The target was prefoldin subunit 1 from a yeast of the family Debaryomycetaceae, part of a chaperone that handles newly made proteins. The site spanned two helices, one rich in acidic side chains, and a neighbouring hairpin of strands.

The target sequence was: MNQEALQKVLVEMDNQLNKSRAELSMVSLQLDRVNTNLNVISSTRSRLNLLNKPDETVWQGIGKAFVAKTTESYIKELEEDEKEYKDTERSLKIKENYLNTTLEKTLDGMTKIIGEK

The starting binder was this nanobody: QVQLQESGGGLVQPGGSLRLSCAASGSTSYIYRTGWYRQDPGKGRELVALIRRSGRTTYAGSVKGRFTISRDNAKNTVYLEMSSLKPEDTAVYYCNARDLLSFSDDGQFWGQGTQVTVSS

The predicted pose of the binder on its target:
């Protein structure tokens, strides 16, 4: 491989590295937000179980309005939502692992090319 | 931002059927649940049905067995199939979607509503 072709390959690998890093940064932000929402759900369920009777009415904000529901109904809704957040967390962690592997392979490939010069 | 557009409302006789549609556009990748709420004038909104990203559903007791919520991911559209309609089902029906990545009410999106009227 001549010097000019080698330089083009290294530039392309560097572009791939930057793309993978940007995507990984976005996944990390998404995981942080998912985990924050899981903590809010957990705290809300704990307070409702401790402080409220199952048939007691609570008011939930839904943007521009509030909805009345029983404590029992709200806890059940939160449990189902928690399952959705957990499924999403798992999917994002799989994507995170894939992106980390892609980064490692790209860096390893660049190291081998540089070492062959 | 997510925009929601409801359709399919109208006037039907008791025992009739309608299909409501909620088409979503914009940044829909992290919507984790979509559902239908209904409202009488001067009253709060009540949940009718939800469908979650996994397919898990929740129904209000008053509609269980009569209404079915479903989703077509290719069209970014959620449907509410309403059967055995009763005069009590008369309301404005609103589509609502909620974003996984928001901590607050800013992650909730509403359509403009579609009127369903059940009368003889």
């Amino acid at each position: 491989m001549n010097q000019e072709a080698l330089q083009k390959v290294l530039v392309e690998m560097d572009n791939q590295l930057n793309k993978s890093r940007a995507e990984l940064s976005m996944v990390s932000l998404q995981l942080d937000r998912v985990n924050t929402n899981l903590n809010v759900i957990s705290s809300t369920r704990s307070r409702l179980n401790l402080l409220n009777k199952p048939d007691e009415t609570v008011w939930q904000g839904i943007g521009k309005a509030f909805v009345a529901k029983t404590t029992e109904s709200y806890i059940k809704e939160l449990e189902e939502d928690e399952k959705e957040y957990k499924d999403t967390e798992r999917s994002l962690k799989i994507k995170e692992n894939y992106l980390n592997t892609t980064l490692e392979k790209t860096l390893d490939g660049m190291t081998k090319i540089i070492g062959e010069k | 931002q997510v925009q929601l557009q409801e359709s399919g409302g109208g006037l039907v006789q008791p025992g009739g059927s309608l299909r409501l549609s909620c088409a979503a556009s914009g940044s829909t990748s992290y919507i984790y649940r979509t559902g239908w709420y209904r409202q009488d004038p001067g009253k709060g909104r009540e949940l009718v049905a939800l469908i979650r990203r996994s397919g898990r559903t929740t129904y209000a007791g008053s509609v269980k067995g009569r209404f079915t919520i479903s989703r077509d991911n290719a069209k970014n559209t959620v449907y509410l199939e309403m059967s055995s309609l009763k005069p009590e089902d008369t309301a404005v029906y609103y589509c609502n979607a909620r974003d996984l990545l928001s901590f607050s009410d800013d992650g909730q999106f509403w359509g403009q509503g579609t009127q369903v009227t059940v009368s003889s």

Residues were numbered sequentially along each chain, with no antibody scheme. Every structure and outcome here came from computation, and no affinity was measured. Each candidate was built on the baseline, the best design up to that point, and compared with it.

Carrying Tyr30Phe + Arg52Ser + Ser54Arg, the first candidate was about unchanged in predicted binding. In CDR1, Phe30 still rested against target Gln30, but without tyrosine's hydrogen bond. In CDR2, Ser52 gave up a salt bridge to target Asp81, while Arg54 made one to Asp87, so losses and gains may have balanced.

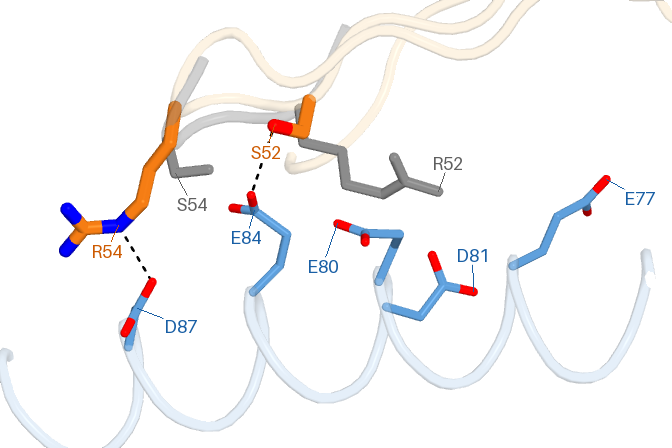
Ser54Arg and Arg52Ser near target Asp81, Glu84 and Asp87, with old side chains gray, new ones orange and target residues blue. Only one of the repeated predictions is pictured each time, with dashes for its possible hydrogen bonds; some don't hold up in repeat predictions, and the text doesn't count them.

In silico, the affinity of Tyr30Leu + Arg52Lys + Phe103Glu was on par with the baseline. The pose shifted, and Leu30 left target Gln30. Lys52 bridged to target Glu77 and Asp81, and Glu103 in CDR3 paired with target Arg33. Complementary charges were available on both helices, yet brought no net gain.

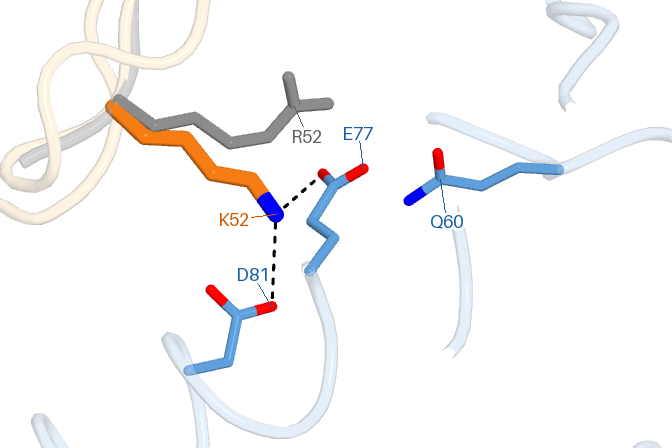
Arg52Lys near target Glu77 and Asp81, with the old binder laid onto the new pose.

Scoring Arg33Tyr + Arg53Asn + Arg98Tyr suggested poorer binding. No reliable pose emerged, so new contacts could not be read. The binder's Arg33 had formed salt bridges with target Glu77 and Asp81, and removing three positive charges facing an acidic site was a plausible cause.

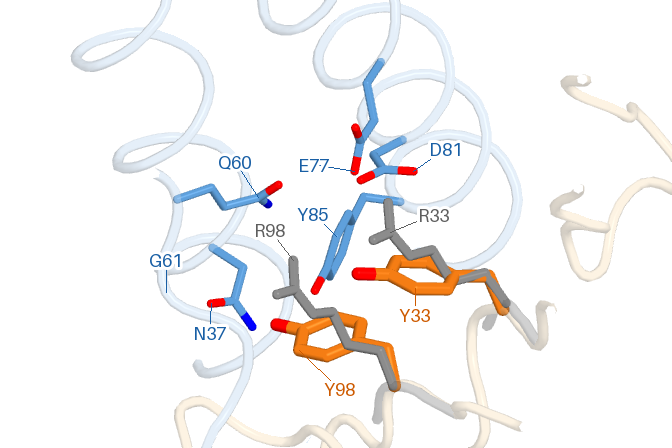
Arg98Tyr and Arg33Tyr laid onto the earlier pose, near target Gln60, Glu77 and Asp81.

With Arg52Asn + Ser54Arg + Phe103Asp, predicted binding was again about unchanged. Asn52 lost the bridge to target Asp81, but Arg54 reached Glu84 and Asp87, and Asp103 traded ring packing for a salt bridge with target Arg33. The starting design remained the baseline.

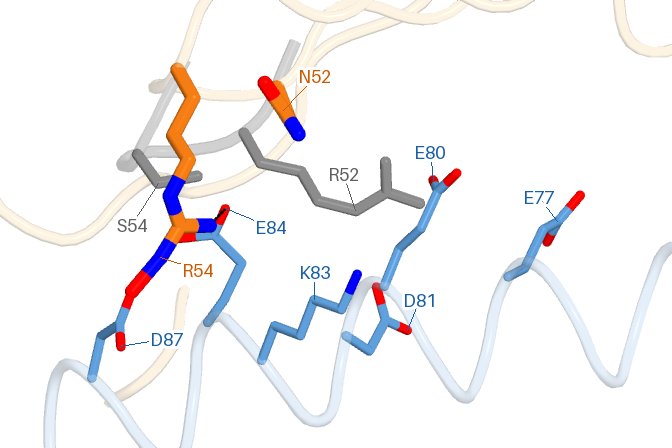
Arg52Asn and Ser54Arg near target Asp81, Glu84 and Asp87.

The computed affinity of Tyr32Leu improved over the baseline. This CDR1 tyrosine had hydrogen-bonded to target Asp81 while lying against Asp81, Glu84 and Tyr85. Leucine kept the packing without the bond, and the binder's Arg45, Gln108 and Trp110 gained contacts with the target's hairpin. The smaller side chain perhaps let the nanobody settle more closely. This became the baseline.

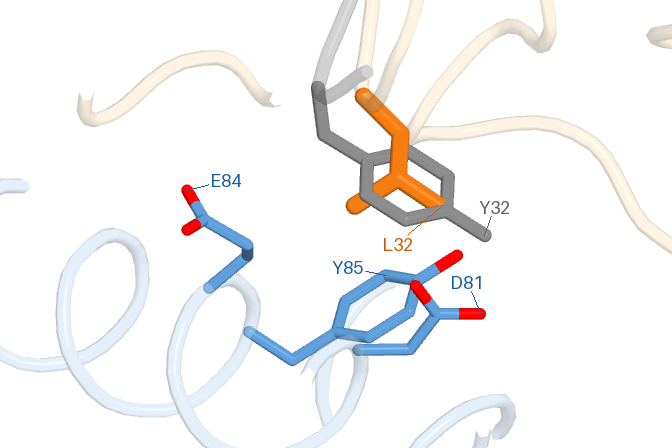
Tyr32Leu against target Asp81, Glu84 and Tyr85.

Scoring Tyr30Ser suggested little change in binding. The tyrosine had touched target Gln30, and serine made no lasting contact, so the ring appeared dispensable.

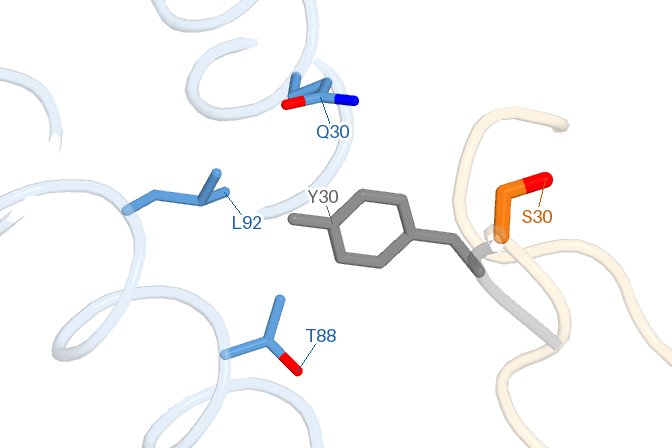
Tyr30Ser near target Gln30, Thr88 and Leu92.

Carrying Leu32Phe + Arg52His + Phe103Ala, the binder was impaired in predicted binding. Phe32 touched the same target residues as leucine. However, His52 lost the bridge to target Asp81, and Ala103 gave up nearly all the packing against target Arg33, Thr36 and Asn37. Weakening the hold on both helices at once may have been too much.

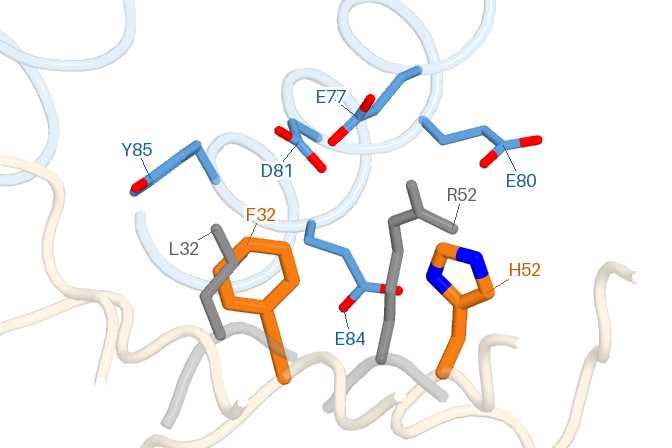
Leu32Phe and Arg52His near target Glu80, Asp81, Glu84 and Tyr85.

In silico, the Phe103Gln variant's affinity matched the baseline. Glutamine replaced the ring's broad contact with packing and a hydrogen bond at target Thr36. A polar side chain that reached the helix could apparently substitute.

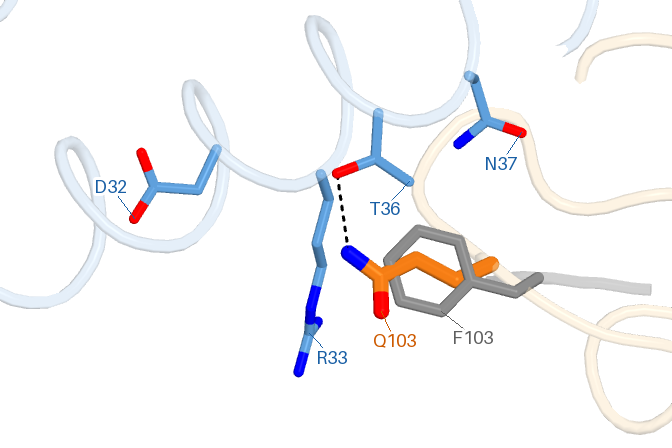
Phe103Gln near target Arg33, Thr36 and Asn37.

Scoring Leu101Val pointed to poorer binding. This CDR3 leucine had spanned target Gln30 and Arg33, whereas the shorter valine reached only Arg33. The neighbouring binder residues Leu100 and Phe103 also lost contacts, which suggested that leucine helped to seat the whole loop.

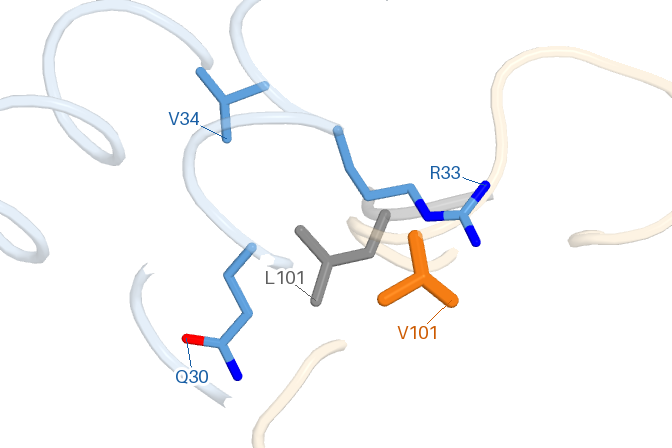
Leu101Val near target Gln30, Arg33 and Val34.

With Ser54Tyr + Leu101Ala + Phe103Trp, predicted binding was greatly impaired, and no dependable pose was found. The replacements shortened the binder's Leu101 further and put bulky rings where Ser54 had bonded to target Glu84 and Phe103 had lain against the other helix. Their separate effects could not be told apart.

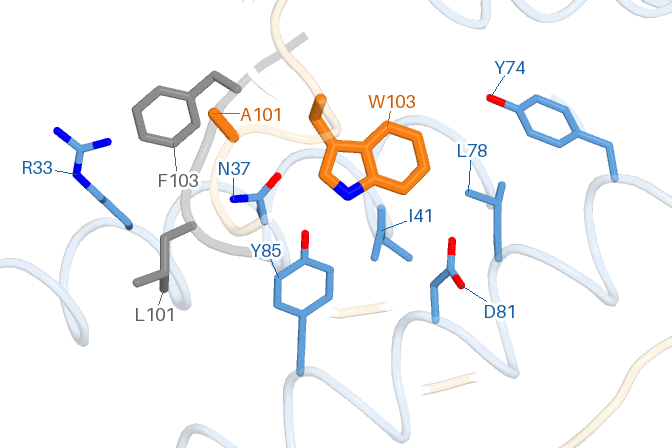
Phe103Trp and Leu101Ala laid onto the earlier pose, near target Arg33, Asn37 and Tyr85.

The modelled affinity of Arg33Lys + Phe103Leu + Asp105Pro rose above the baseline. Lys33 preserved the salt bridge to target Asp81, Leu103 touched only target Arg33, and Pro105 had no stable contact. Proline might have stiffened CDR3, but the contacts did not explain the gain. All three were carried forward.

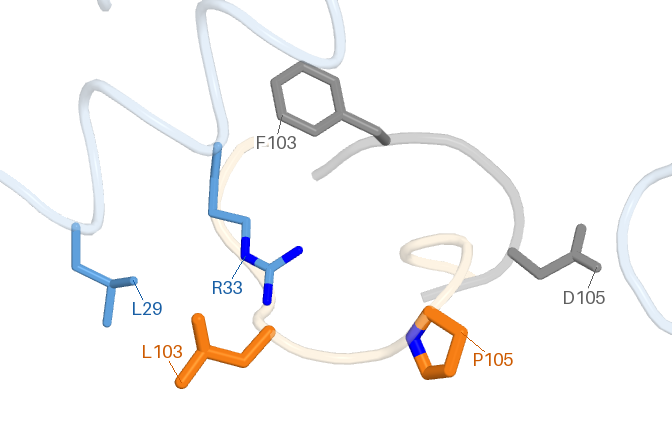
Phe103Leu and Asp105Pro with target Leu29 and Arg33, the old binder laid onto the new pose.

Scoring Tyr30Phe alone suggested essentially unchanged binding. Tyrosine now lay against target Thr88, and phenylalanine added Gln30 and Leu92. The wider contact brought no evident benefit, so tyrosine stayed.

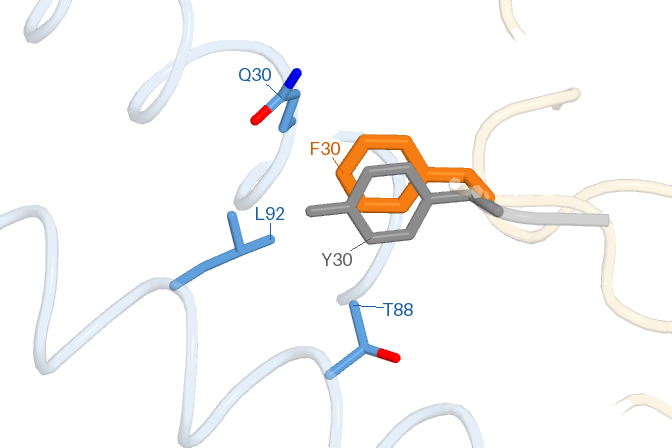
Tyr30Phe near target Gln30, Thr88 and Leu92.

Carrying Ser29Glu + Arg56Ser + Thr58Glu, the binder was improved in predicted binding. Glu29 made no steady contact, Ser56 surrendered a salt bridge to target Glu80, and Glu58 lay against the like-charged target Glu77. These looked unhelpful, but the binder's Lys33 gained a bridge to Glu77, and Arg52 bonded to that residue's backbone. The benefit may therefore have been indirect, and this candidate became the baseline.

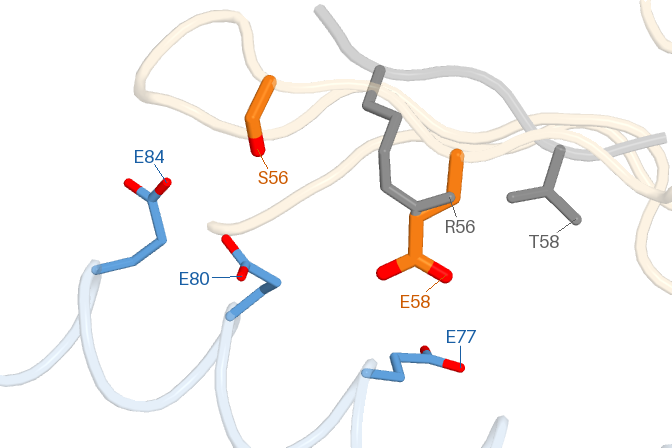
Arg56Ser and Thr58Glu near target Glu77, Glu80 and Glu84.

In silico, the affinity of Ser54Gly + Asn96Ser + Leu103Phe + Gln108Glu improved over the baseline. Gly54 kept the backbone hydrogen bond to target Glu84, and Ser96, like asparagine, only grazed target Ile62. The restored Phe103 covered target Arg33, Thr36 and Asn37, while Glu108 added a hydrogen bond to the backbone of target Gly63. Either of those gains could have contributed, and all four replacements were kept.

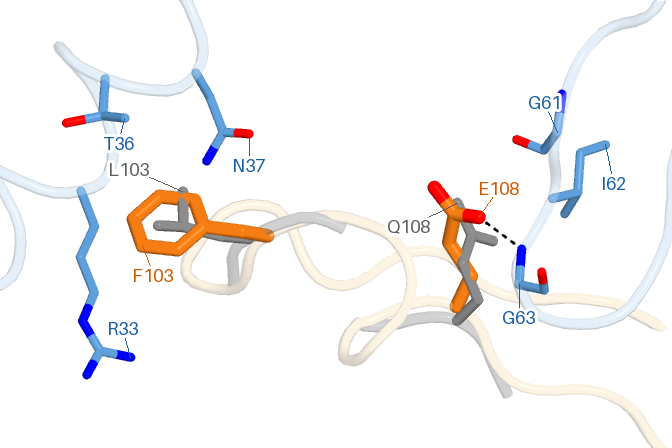
Leu103Phe and Gln108Glu near target Arg33, Thr36, Asn37, Ile62 and Gly63.

Scoring Tyr30Phe + Leu32Tyr + Glu58Ile + Glu108Asn suggested weaker binding. Phe30 spread its packing, and Tyr32 regained its bond to target Asp81, but Ile58 left target Glu77 and the shorter Asn108 lost target Gly63. The result agreed with the earlier preference for leucine at binder position 32, without isolating it.

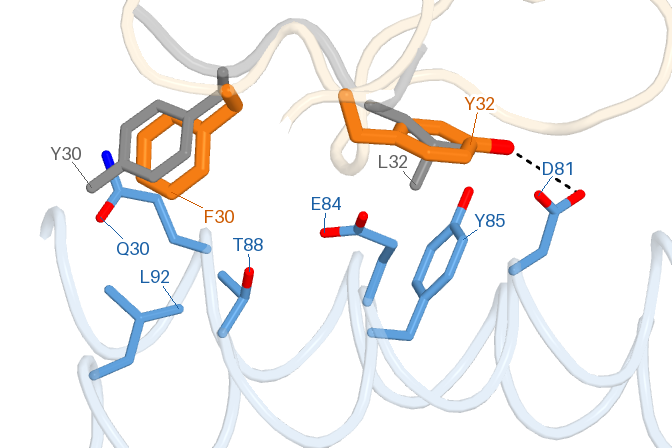
Leu32Tyr and Tyr30Phe near target Gln30, Asp81, Glu84, Tyr85 and Thr88.

With Leu50Asn + Gly54Tyr + Leu101Asn, the binder was severely impaired in predicted binding. Asn50 lost leucine's contact with target Glu77, Tyr54 leaned on target Glu84 without the backbone bond, and Asn101 no longer reached target Gln30. The pose moved, and the binder's Leu32 came away from target Asp81 and Glu84. Making two contacting leucines polar while adding bulk in CDR2 probably spoiled the fit.

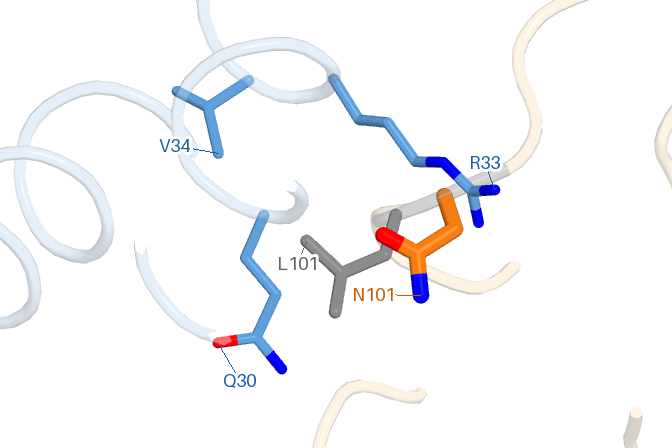
Leu101Asn near target Gln30, Arg33 and Val34.

The computed affinity of Gly54Asn + Ser96Asp + Phe103Ser declined relative to the baseline. Asn54 added contacts with target Glu84, and Asp96 still only brushed target Ile62. Ser103 lost the ring's hold on target Arg33, Thr36 and Asn37, and the binder's Glu108 lost its bond to the hairpin. Like alanine, serine may have been too short for position 103.

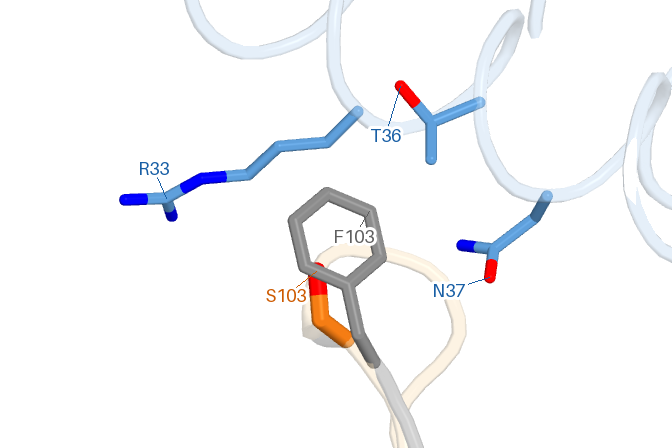
Phe103Ser near target Arg33, Thr36 and Asn37.

Scoring Tyr30Phe + Gly54Ser + Glu58Ser + Ser102Ile indicated poorer binding. Phe30 added contact with target Gln30, and Ser54 added a hydrogen bond to target Glu84. However, Ser58 left target Glu77, and Ile102 lost the backbone hydrogen bond to target Asn37. A bulky, branched residue may have disturbed that stretch of CDR3.

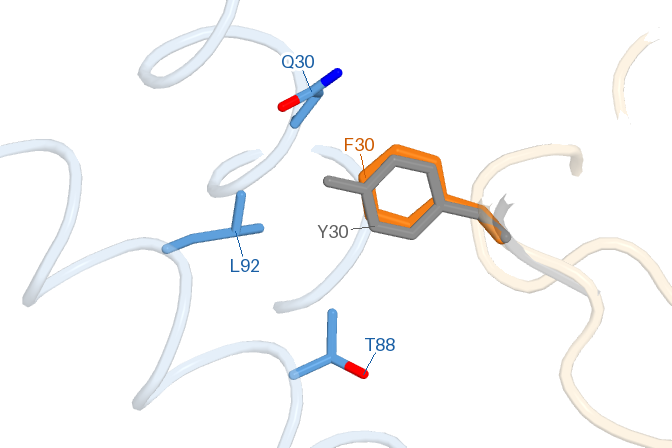
Tyr30Phe near target Gln30, Thr88 and Leu92.

Carrying Leu32Gln + Gly54Ser + Glu58Thr + Phe103Leu, the binder was impaired in predicted binding. Gln32 hydrogen-bonded to target Asp81 and Glu84 but stopped packing against Tyr85. Ser54 and Thr58 made no stable contacts, Leu103 missed target Asn37, and the binder's Lys33 lost its bridge to target Glu77. The new polar bonds apparently did not repay these losses.

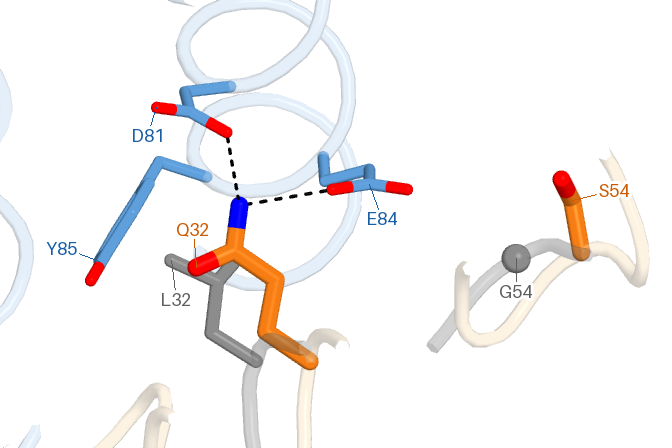
Leu32Gln and Gly54Ser near target Asp81, Glu84 and Tyr85.

The best design overall was thus the candidate that introduced Ser54Gly + Asn96Ser + Leu103Phe + Gln108Glu. Relative to the start, it carried Ser29Glu + Tyr32Leu + Arg33Lys + Ser54Gly + Arg56Ser + Thr58Glu + Asn96Ser + Asp105Pro + Gln108Glu. Its interface was modelled with confidence, and its predicted binding was far better than that of the starting nanobody.

Its sequence was: QVQLQESGGGLVQPGGSLRLSCAASGSTEYILKTGWYRQDPGKGRELVALIRRGGSTEYAGSVKGRFTISRDNAKNTVYLEMSSLKPEDTAVYYCSARDLLSFSPDGEFWGQGTQVTVSS

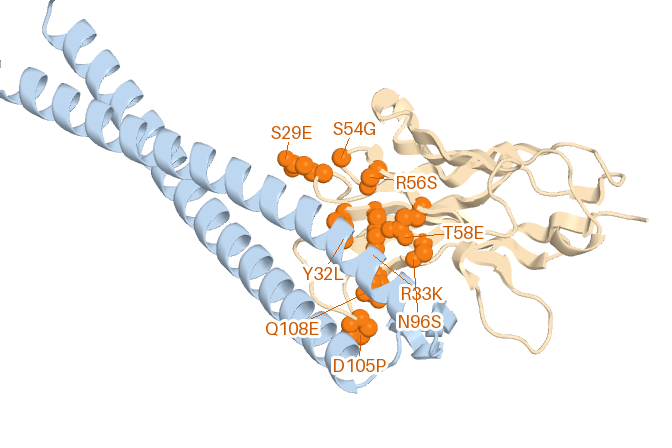
The final complex, with the target pale blue, the binder pale orange and side chains that differ from the start as orange spheres.

So what did this target want from a binder? On the acidic helix, the predictions favored leucine at binder position 32, packed against target Asp81, Glu84 and Tyr85. Beside it, the best design placed the positive Lys33 and Arg52 toward target Glu77 and Asp81, although Arg52 could be exchanged when other salt bridges formed. Glycine at binder position 54 sufficed to bond with target Glu84. Glu58 was accommodated despite its charge, and every candidate that removed it fell back, always with other replacements present.

On the other helix, the predictions favored leucine at binder position 101, reaching target Gln30, with the backbones of Leu100 and Ser102 bonded to target Asn37. Binder position 103 suited phenylalanine, though glutamine was tolerated. At the hairpin, the binder's Tyr37, Arg45, Glu108 and Trp110 supplied packing and bonds to the target backbone around Ile62, while binder position 30 was permissive.

The clearest thing to avoid was shortening the binder's Leu101. Less certainly, because they came in combinations, the predictions disfavored tyrosine at 54, alanine or serine at 103, isoleucine at 102, and removing the positive charges at 33, 53 and 98 together. Across the site, they tended to favor a close fit over simply adding hydrogen bonds or salt bridges.